Client: The target is a siderophore-interacting protein from Actinomycetes: TGEPGSWLLVGDETAIPAIRRFAALIPEGTPARIVIETVSAGREVEIDAPVPVEWLHRGEAPAGSALITFLDALTADDAVGTDPFVFIAAEQSIVKPGRALLTRWGVDSANAVVKGYWKRGEAEYHAPH

The starting binder is a 63-residue minibinder: QNYDFGGFTREELRKILEEMRKDLAPEYYEQMKDIIEHPEKYSKDQISYLIDMIEAYLQAQNL

Predicted structure:
């Protein structure tokens, strides 16, 4: 449980507050990728980090869809660096692709956060009893 | 009325949400605020949505 050797931070607009806090922890010179999906470029915010944010713009596509495409395209060779800390948080559809990435990269769950937020309305629809 | 706010008081949630505000589009901020102030309008799943976002925000403190 030492300091992470590398960082992957991934999320949609609802995860920006969390990503900002994690990004502030990344030491200068540490391998890192920060990937954020917004509706459009007008929704981007300035984030202090040692690497530039990679912004994905979904437009009219479903929430999370650009992130899912991004995550699904990552192979074992695309790992950011050694001993990664992986943070993935977005609308609940991100959970399955996020967990699949942890498996592909061999990331132990103790070194990762994968959170899917329930959407307003969809949560009611998806959790009937 | 008792609502499951994940161990947070409403005052704690208000303070945390205000820290998050600058990074949230207005509609997300207003939605989260409405859940805190008027939980009787929302399902347990919708309240859990707010708590999940707050918990993700706070997890940076554990590194």

Where do they meet?

Consultant: The site spans the target's helical residues Thr14, Pro17, Arg20 and Arg21, strand residues Phe87 and Lys115, and a loop carrying Tyr117. Every structure here is modeled, so every binding effect is a prediction.

Client: In the first round, is the binder swap tyrosine 49 to leucine harmful or helpful?

Consultant: Neither, by prediction, so the starting design remains the incumbent, our best so far. Leucine in helix 3 keeps the contact with target Tyr117 and adds Trp118 and Lys119, to no evident benefit.

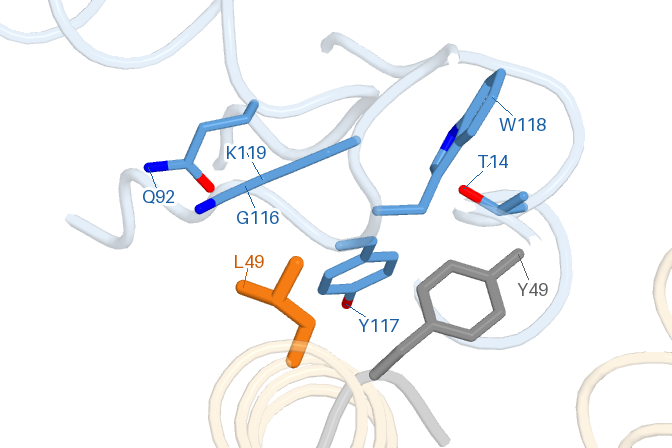
Tyrosine 49 to leucine near target Tyr117 and Trp118, with the old side chain gray, the new orange and target residues blue. Only one of the repeated predictions is pictured each time, with dashes for its possible hydrogen bonds; the text goes by what most predictions agree on, which may be fewer bonds.

Client: Would methionine 32 to phenylalanine make a stronger or weaker binder?

Consultant: Stronger, as modeled, and it becomes the incumbent. Methionine in helix 2 has no lasting target contact, whereas phenylalanine reaches target Thr14. The rigid, hydrophobic ring may fill out the interface.

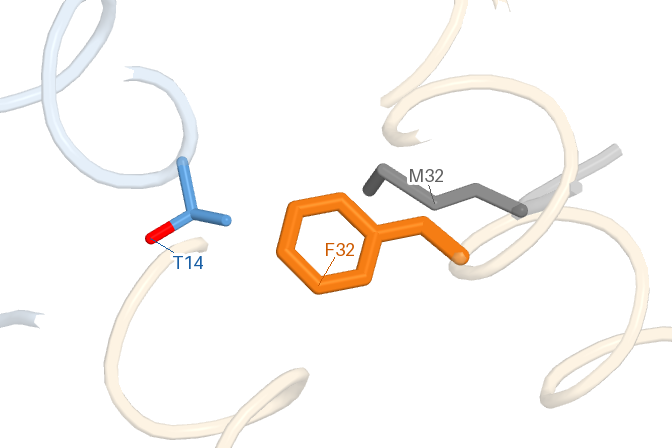
Methionine 32 to phenylalanine, with target Thr14.

Client: True or false: aspartate 23 to glutamate would favor binding.

Consultant: False; it is predicted to disfavor binding greatly. This helix 1 position keeps its salt bridge to target Arg20 but loses contact with Ile16. The charge is unchanged, so the extra length probably spoils a close fit.

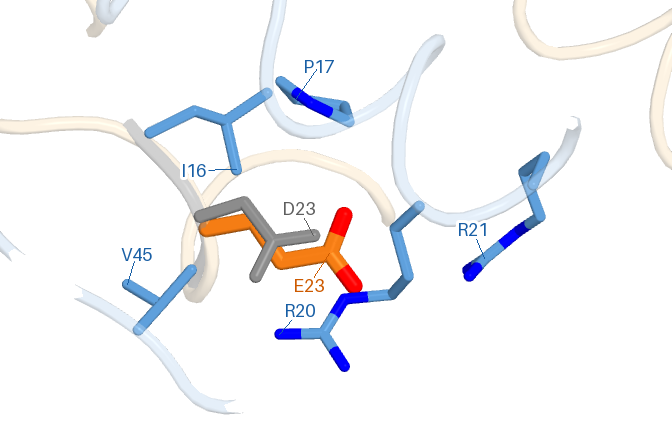
Aspartate 23 to glutamate, with target Ile16, Pro17 and Arg20.

Client: What is expected from glutamate 27 to phenylalanine with phenylalanine 32 to histidine?

Consultant: Probably much diminished binding. The binder shifts, and these helix 2 positions trade a salt bridge to target Arg43 and packing on Thr14 for contacts along target Tyr125 to Pro128. Either swap could be responsible.

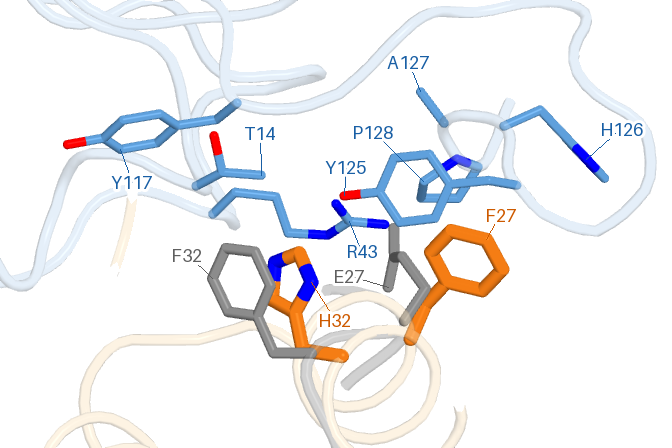
Glutamate 27 to phenylalanine and phenylalanine 32 to histidine, with target Thr14, Arg43 and Tyr125 to Pro128.

Client: Should aspartate 52 to serine with alanine 56 to methionine count as a gain of binding?

Consultant: No, the pair is predicted to lose binding. In helix 3, serine gives up the incumbent's salt bridge to target Lys115, while methionine touches target Phe87 as alanine does. The lost charge is a plausible cause, though the swaps aren't separated.

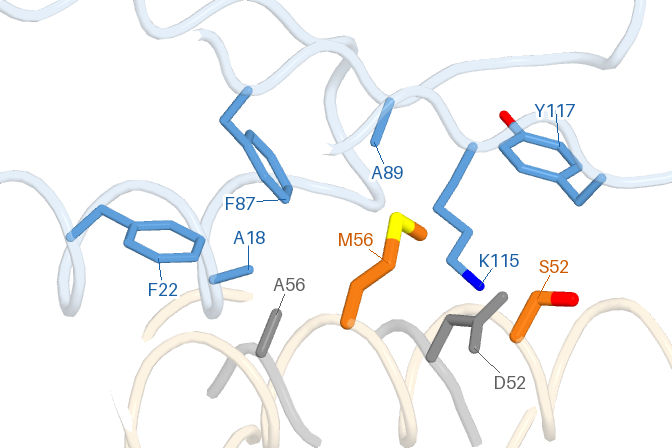
Aspartate 52 to serine and alanine 56 to methionine, with target Phe87 and Lys115.

Client: A basic question: what does leucine 24 to proline do to affinity?

Consultant: It sharply reduces predicted affinity. Leucine, in the loop after helix 1, rests against target Thr14 and Pro17; with proline, no reliable binding arrangement emerges. Proline may both remove that packing and constrain the loop.

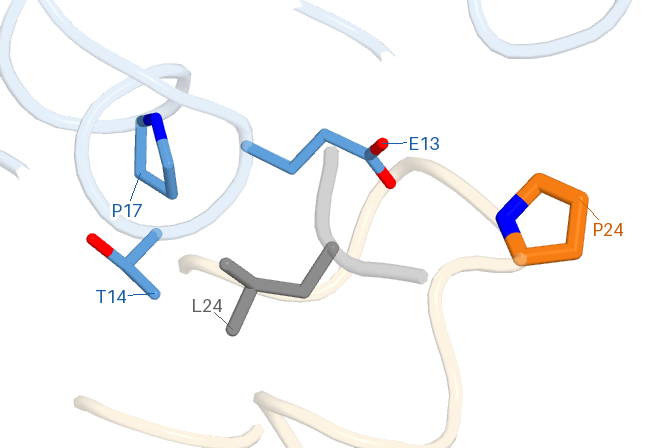
Leucine 24 to proline, overlaid on the earlier pose, with target Thr14 and Pro17.

Client: Is leucine 24 to glutamate with aspartate 52 to arginine harmful or helpful?

Consultant: Very harmful, the predictions suggest, and the binder's placement becomes uncertain. One swap puts charge at a hydrophobic contact, and the other confronts target Lys115 with a like charge. Either might suffice.

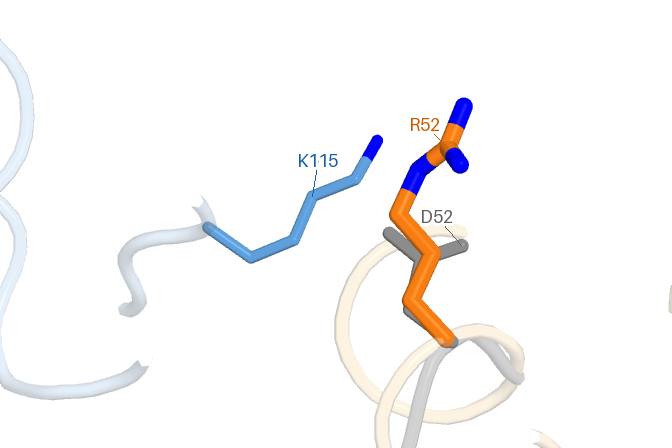
Aspartate 52 to arginine, overlaid on the earlier pose, with target Lys115.

Client: Would phenylalanine 32 to isoleucine give a stronger or weaker binder?

Consultant: Neither; predicted binding is comparable, and phenylalanine stays. Isoleucine loses target Thr14, but the binder shifts and its Lys41 forms a salt bridge with target Glu124. That may compensate, or hydrophobic character at 32 may matter more than the particular contact.

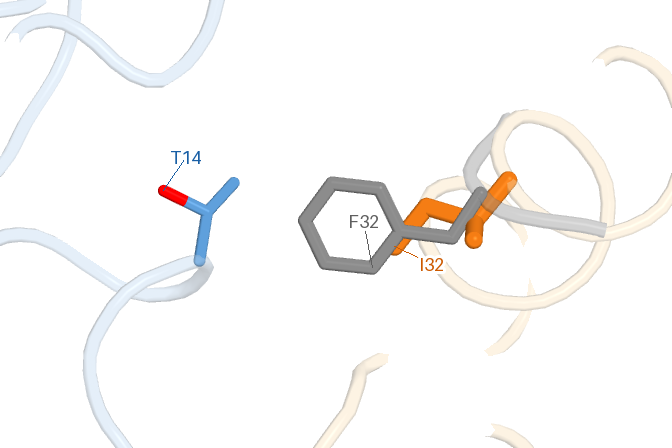
Phenylalanine 32 to isoleucine, with target Thr14.

Client: True or false: glutamine 46 to aspartate would favor binding.

Consultant: False; it would disfavor modeled binding. Glutamine in helix 3 only grazes target Trp118, and aspartate holds no contact. So small a change leaves the loss unexplained.

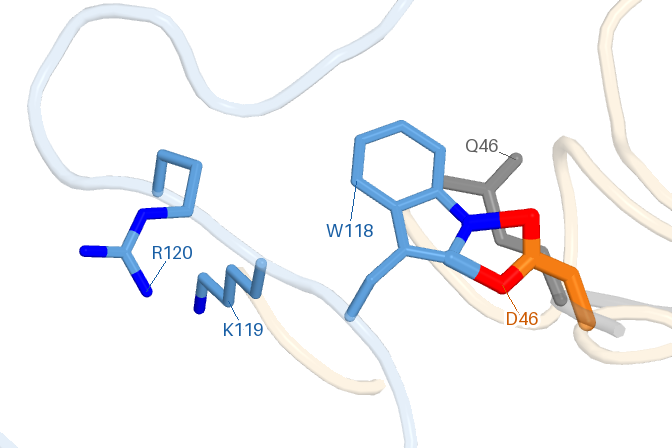
Glutamine 46 to aspartate, with target Trp118, Lys119 and Arg120.

Client: What is expected from leucine 24 to methionine with glutamine 46 to histidine?

Consultant: Probably far weaker binding. Histidine settles against target Trp118, but methionine keeps only target Pro17, losing Thr14. Binder Asp23, Phe32 and Tyr57 also lose contacts. I suspect position 24, given the proline result, but this round cannot isolate it.

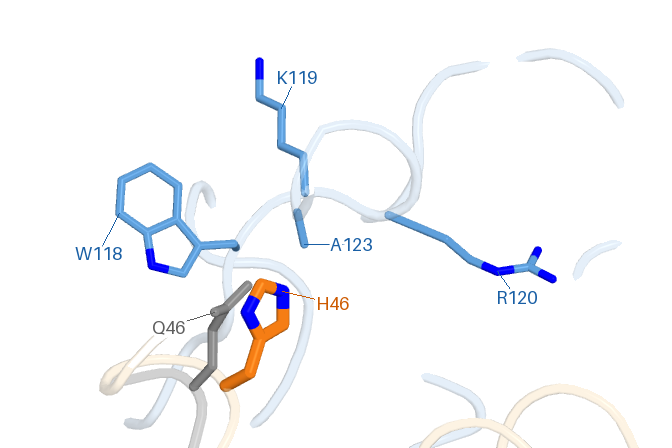
Glutamine 46 to histidine, with target Trp118 and Lys119.

Client: Is lysine 41 to glutamate with leucine 63 to phenylalanine a gain of binding?

Consultant: No, it is computed as neutral, and neither is kept. The loop glutamate gains hydrogen bonds to target His126 and His129. The terminal phenylalanine adds target Pro4, Trp7 and Phe85 to leucine's Phe22 and Leu25. These peripheral contacts seem to contribute little.

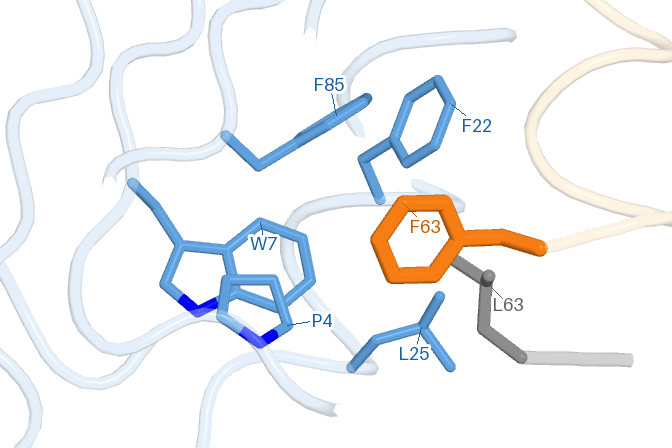
Leucine 63 to phenylalanine, with target Trp7, Phe22, Leu25 and Phe85.

Client: What does tyrosine 28 to histidine do to affinity?

Consultant: It raises predicted affinity, giving a new incumbent. In helix 2, histidine preserves tyrosine's packing against target Glu13 and Thr14 and adds a hydrogen bond to Glu13. A smaller polar ring may suit that spot, although binder Phe32 loses touch with Thr14.

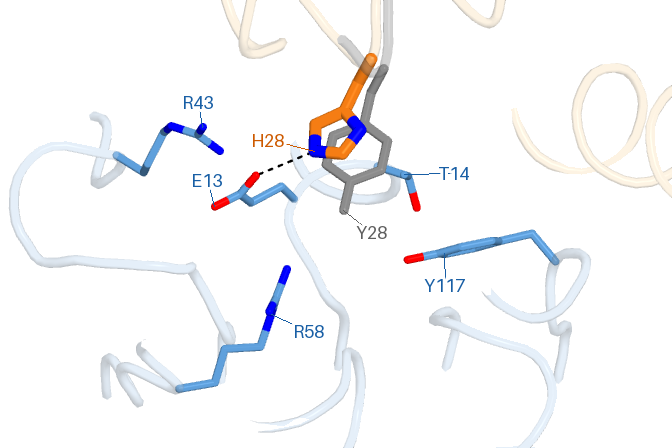
Tyrosine 28 to histidine, with target Glu13 and Thr14.

Client: Is tyrosine 49 to lysine with alanine 60 to methionine harmful or helpful?

Consultant: Helpful, by prediction, and both join the incumbent. Position 49 trades a hydrogen bond to target Thr14 for one to Gln92, and lies along target Gly116, Tyr117 and Trp118. Lysine's long stem and polar tip may suit that surface. Methionine, near the binder's end, loses alanine's contact with target Arg21. The binder also shifts, costing His28 its hydrogen bond, so neither swap can take sole credit.

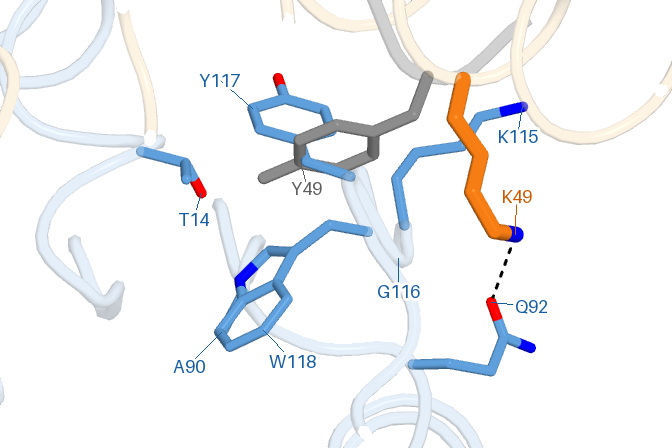
Tyrosine 49 to lysine, with target Thr14, Gln92, Tyr117 and Trp118.

Client: Would methionine 53 to arginine make a stronger or weaker binder?

Consultant: Much weaker, as modeled, with no dependable placement. Methionine in helix 3 leans on target Tyr117, and a charged group is probably costly to bury there.

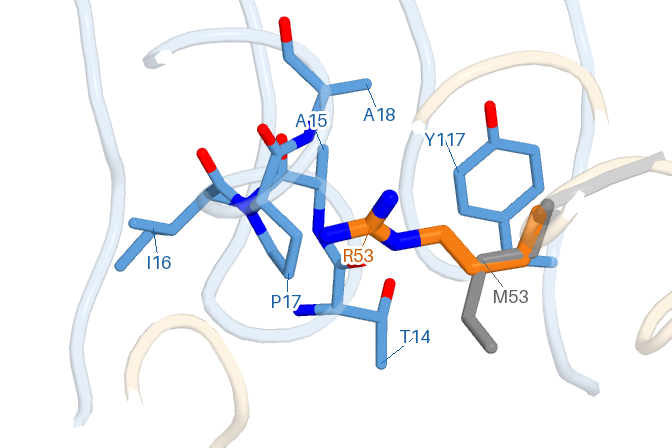
Methionine 53 to arginine, overlaid on the earlier pose, with target Thr14, Pro17 and Tyr117.

Client: True or false: tyrosine 42 to phenylalanine with asparagine 62 to serine would favor binding.

Consultant: False; predicted binding is about the same, so the incumbent stands. Phenylalanine firms up a faint contact with target Glu124, while serine drops one with Phe85. Both loop positions look marginal.

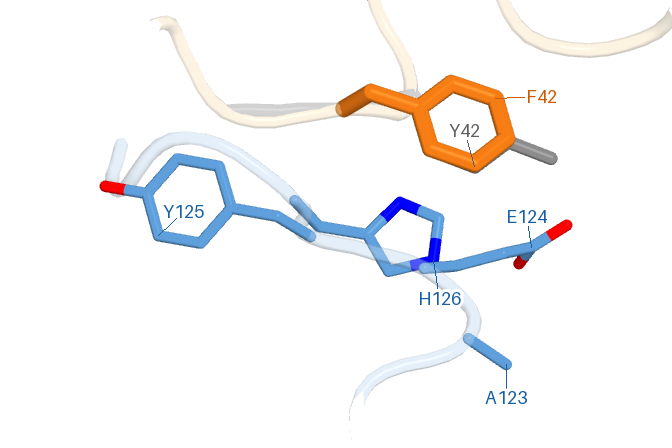
Tyrosine 42 to phenylalanine, with target Glu124 and Tyr125.

Client: What is expected from histidine 28 to glutamine?

Consultant: Probably greatly diminished binding, with the binder's position unresolved. Histidine now touches target Thr14 and Trp118. Glutamine can also hydrogen bond, so the ring shared by histidine and tyrosine may be what counts.

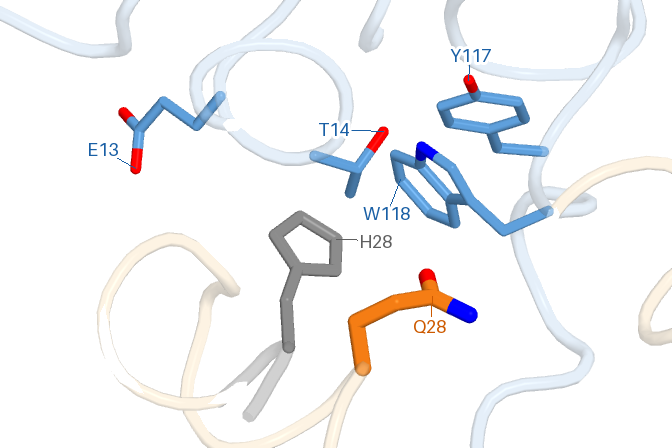
Histidine 28 to glutamine, overlaid on the earlier pose, with target Thr14 and Trp118.

Client: Is aspartate 52 to lysine a gain of binding?

Consultant: No, a large loss is predicted, and no convincing complex emerges. Aspartate contacts target Tyr117 and pairs with Lys115. Reversing the charge likely turns attraction into repulsion, consistent with the serine and arginine rounds.

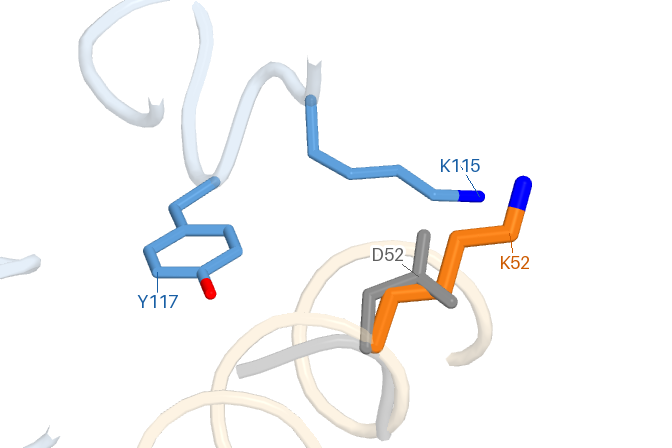
Aspartate 52 to lysine, overlaid on the earlier pose, with target Lys115 and Tyr117.

Client: What does phenylalanine 32 to histidine alone do to affinity?

Consultant: It severely reduces predicted affinity and leaves the docking uncertain. Phenylalanine sits against target Thr14 in the incumbent. Since isoleucine is tolerated in an earlier round, histidine's polarity is the likelier problem.

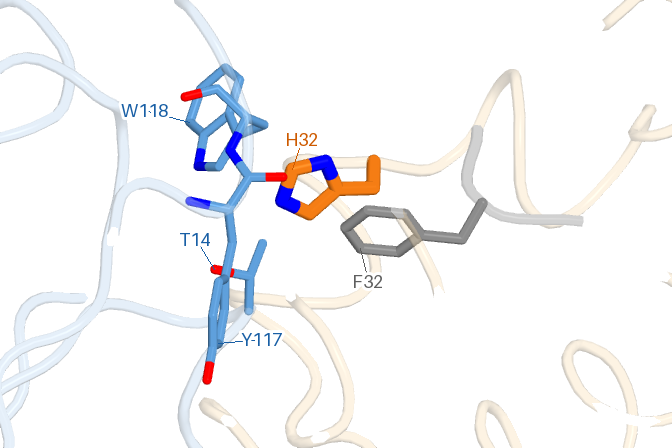
Phenylalanine 32 to histidine, overlaid on the earlier pose, with target Thr14, Tyr117 and Trp118.

Client: Which design is best overall?

Consultant: The one combining methionine 32 to phenylalanine, tyrosine 28 to histidine, tyrosine 49 to lysine and alanine 60 to methionine. It is predicted to bind far better than the start, with a confidently modeled interface: QNYDFGGFTREELRKILEEMRKDLAPEHYEQFKDIIEHPEKYSKDQISKLIDMIEAYLQMQNL

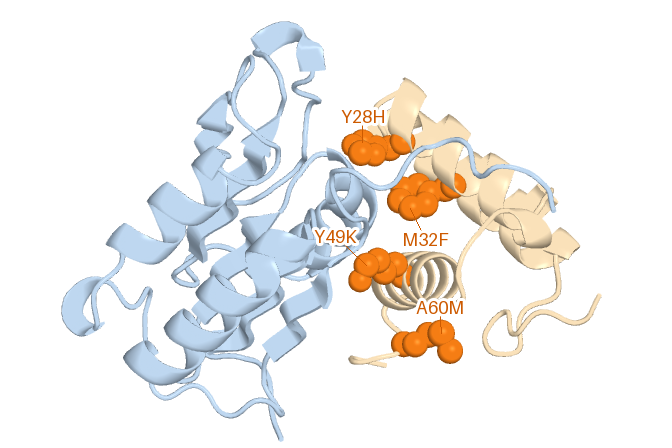
The final complex, with the target pale blue, the binder pale orange and the changed side chains as orange spheres.

Client: What does this target want from a binder?

Consultant: The predictions favor close packing around target Thr14, Pro17 and Tyr117, supplied by binder Leu24, Met53, a ring at 28, preferably histidine, and a hydrophobic residue at 32, such as phenylalanine. They favor short acids at binder positions 23 and 52, facing target Arg20 and Lys115. Binder Glu27 facing target Arg43 and binder Lys49 reaching target Gln92 also look useful, though their effects are never isolated.

On the binder, they argue against positive charge at 52 or 53, proline at 24, glutamate at 23, glutamine at 28, histidine at 32 and aspartate at 46. Extra contacts at the rim bring no clear predicted gain.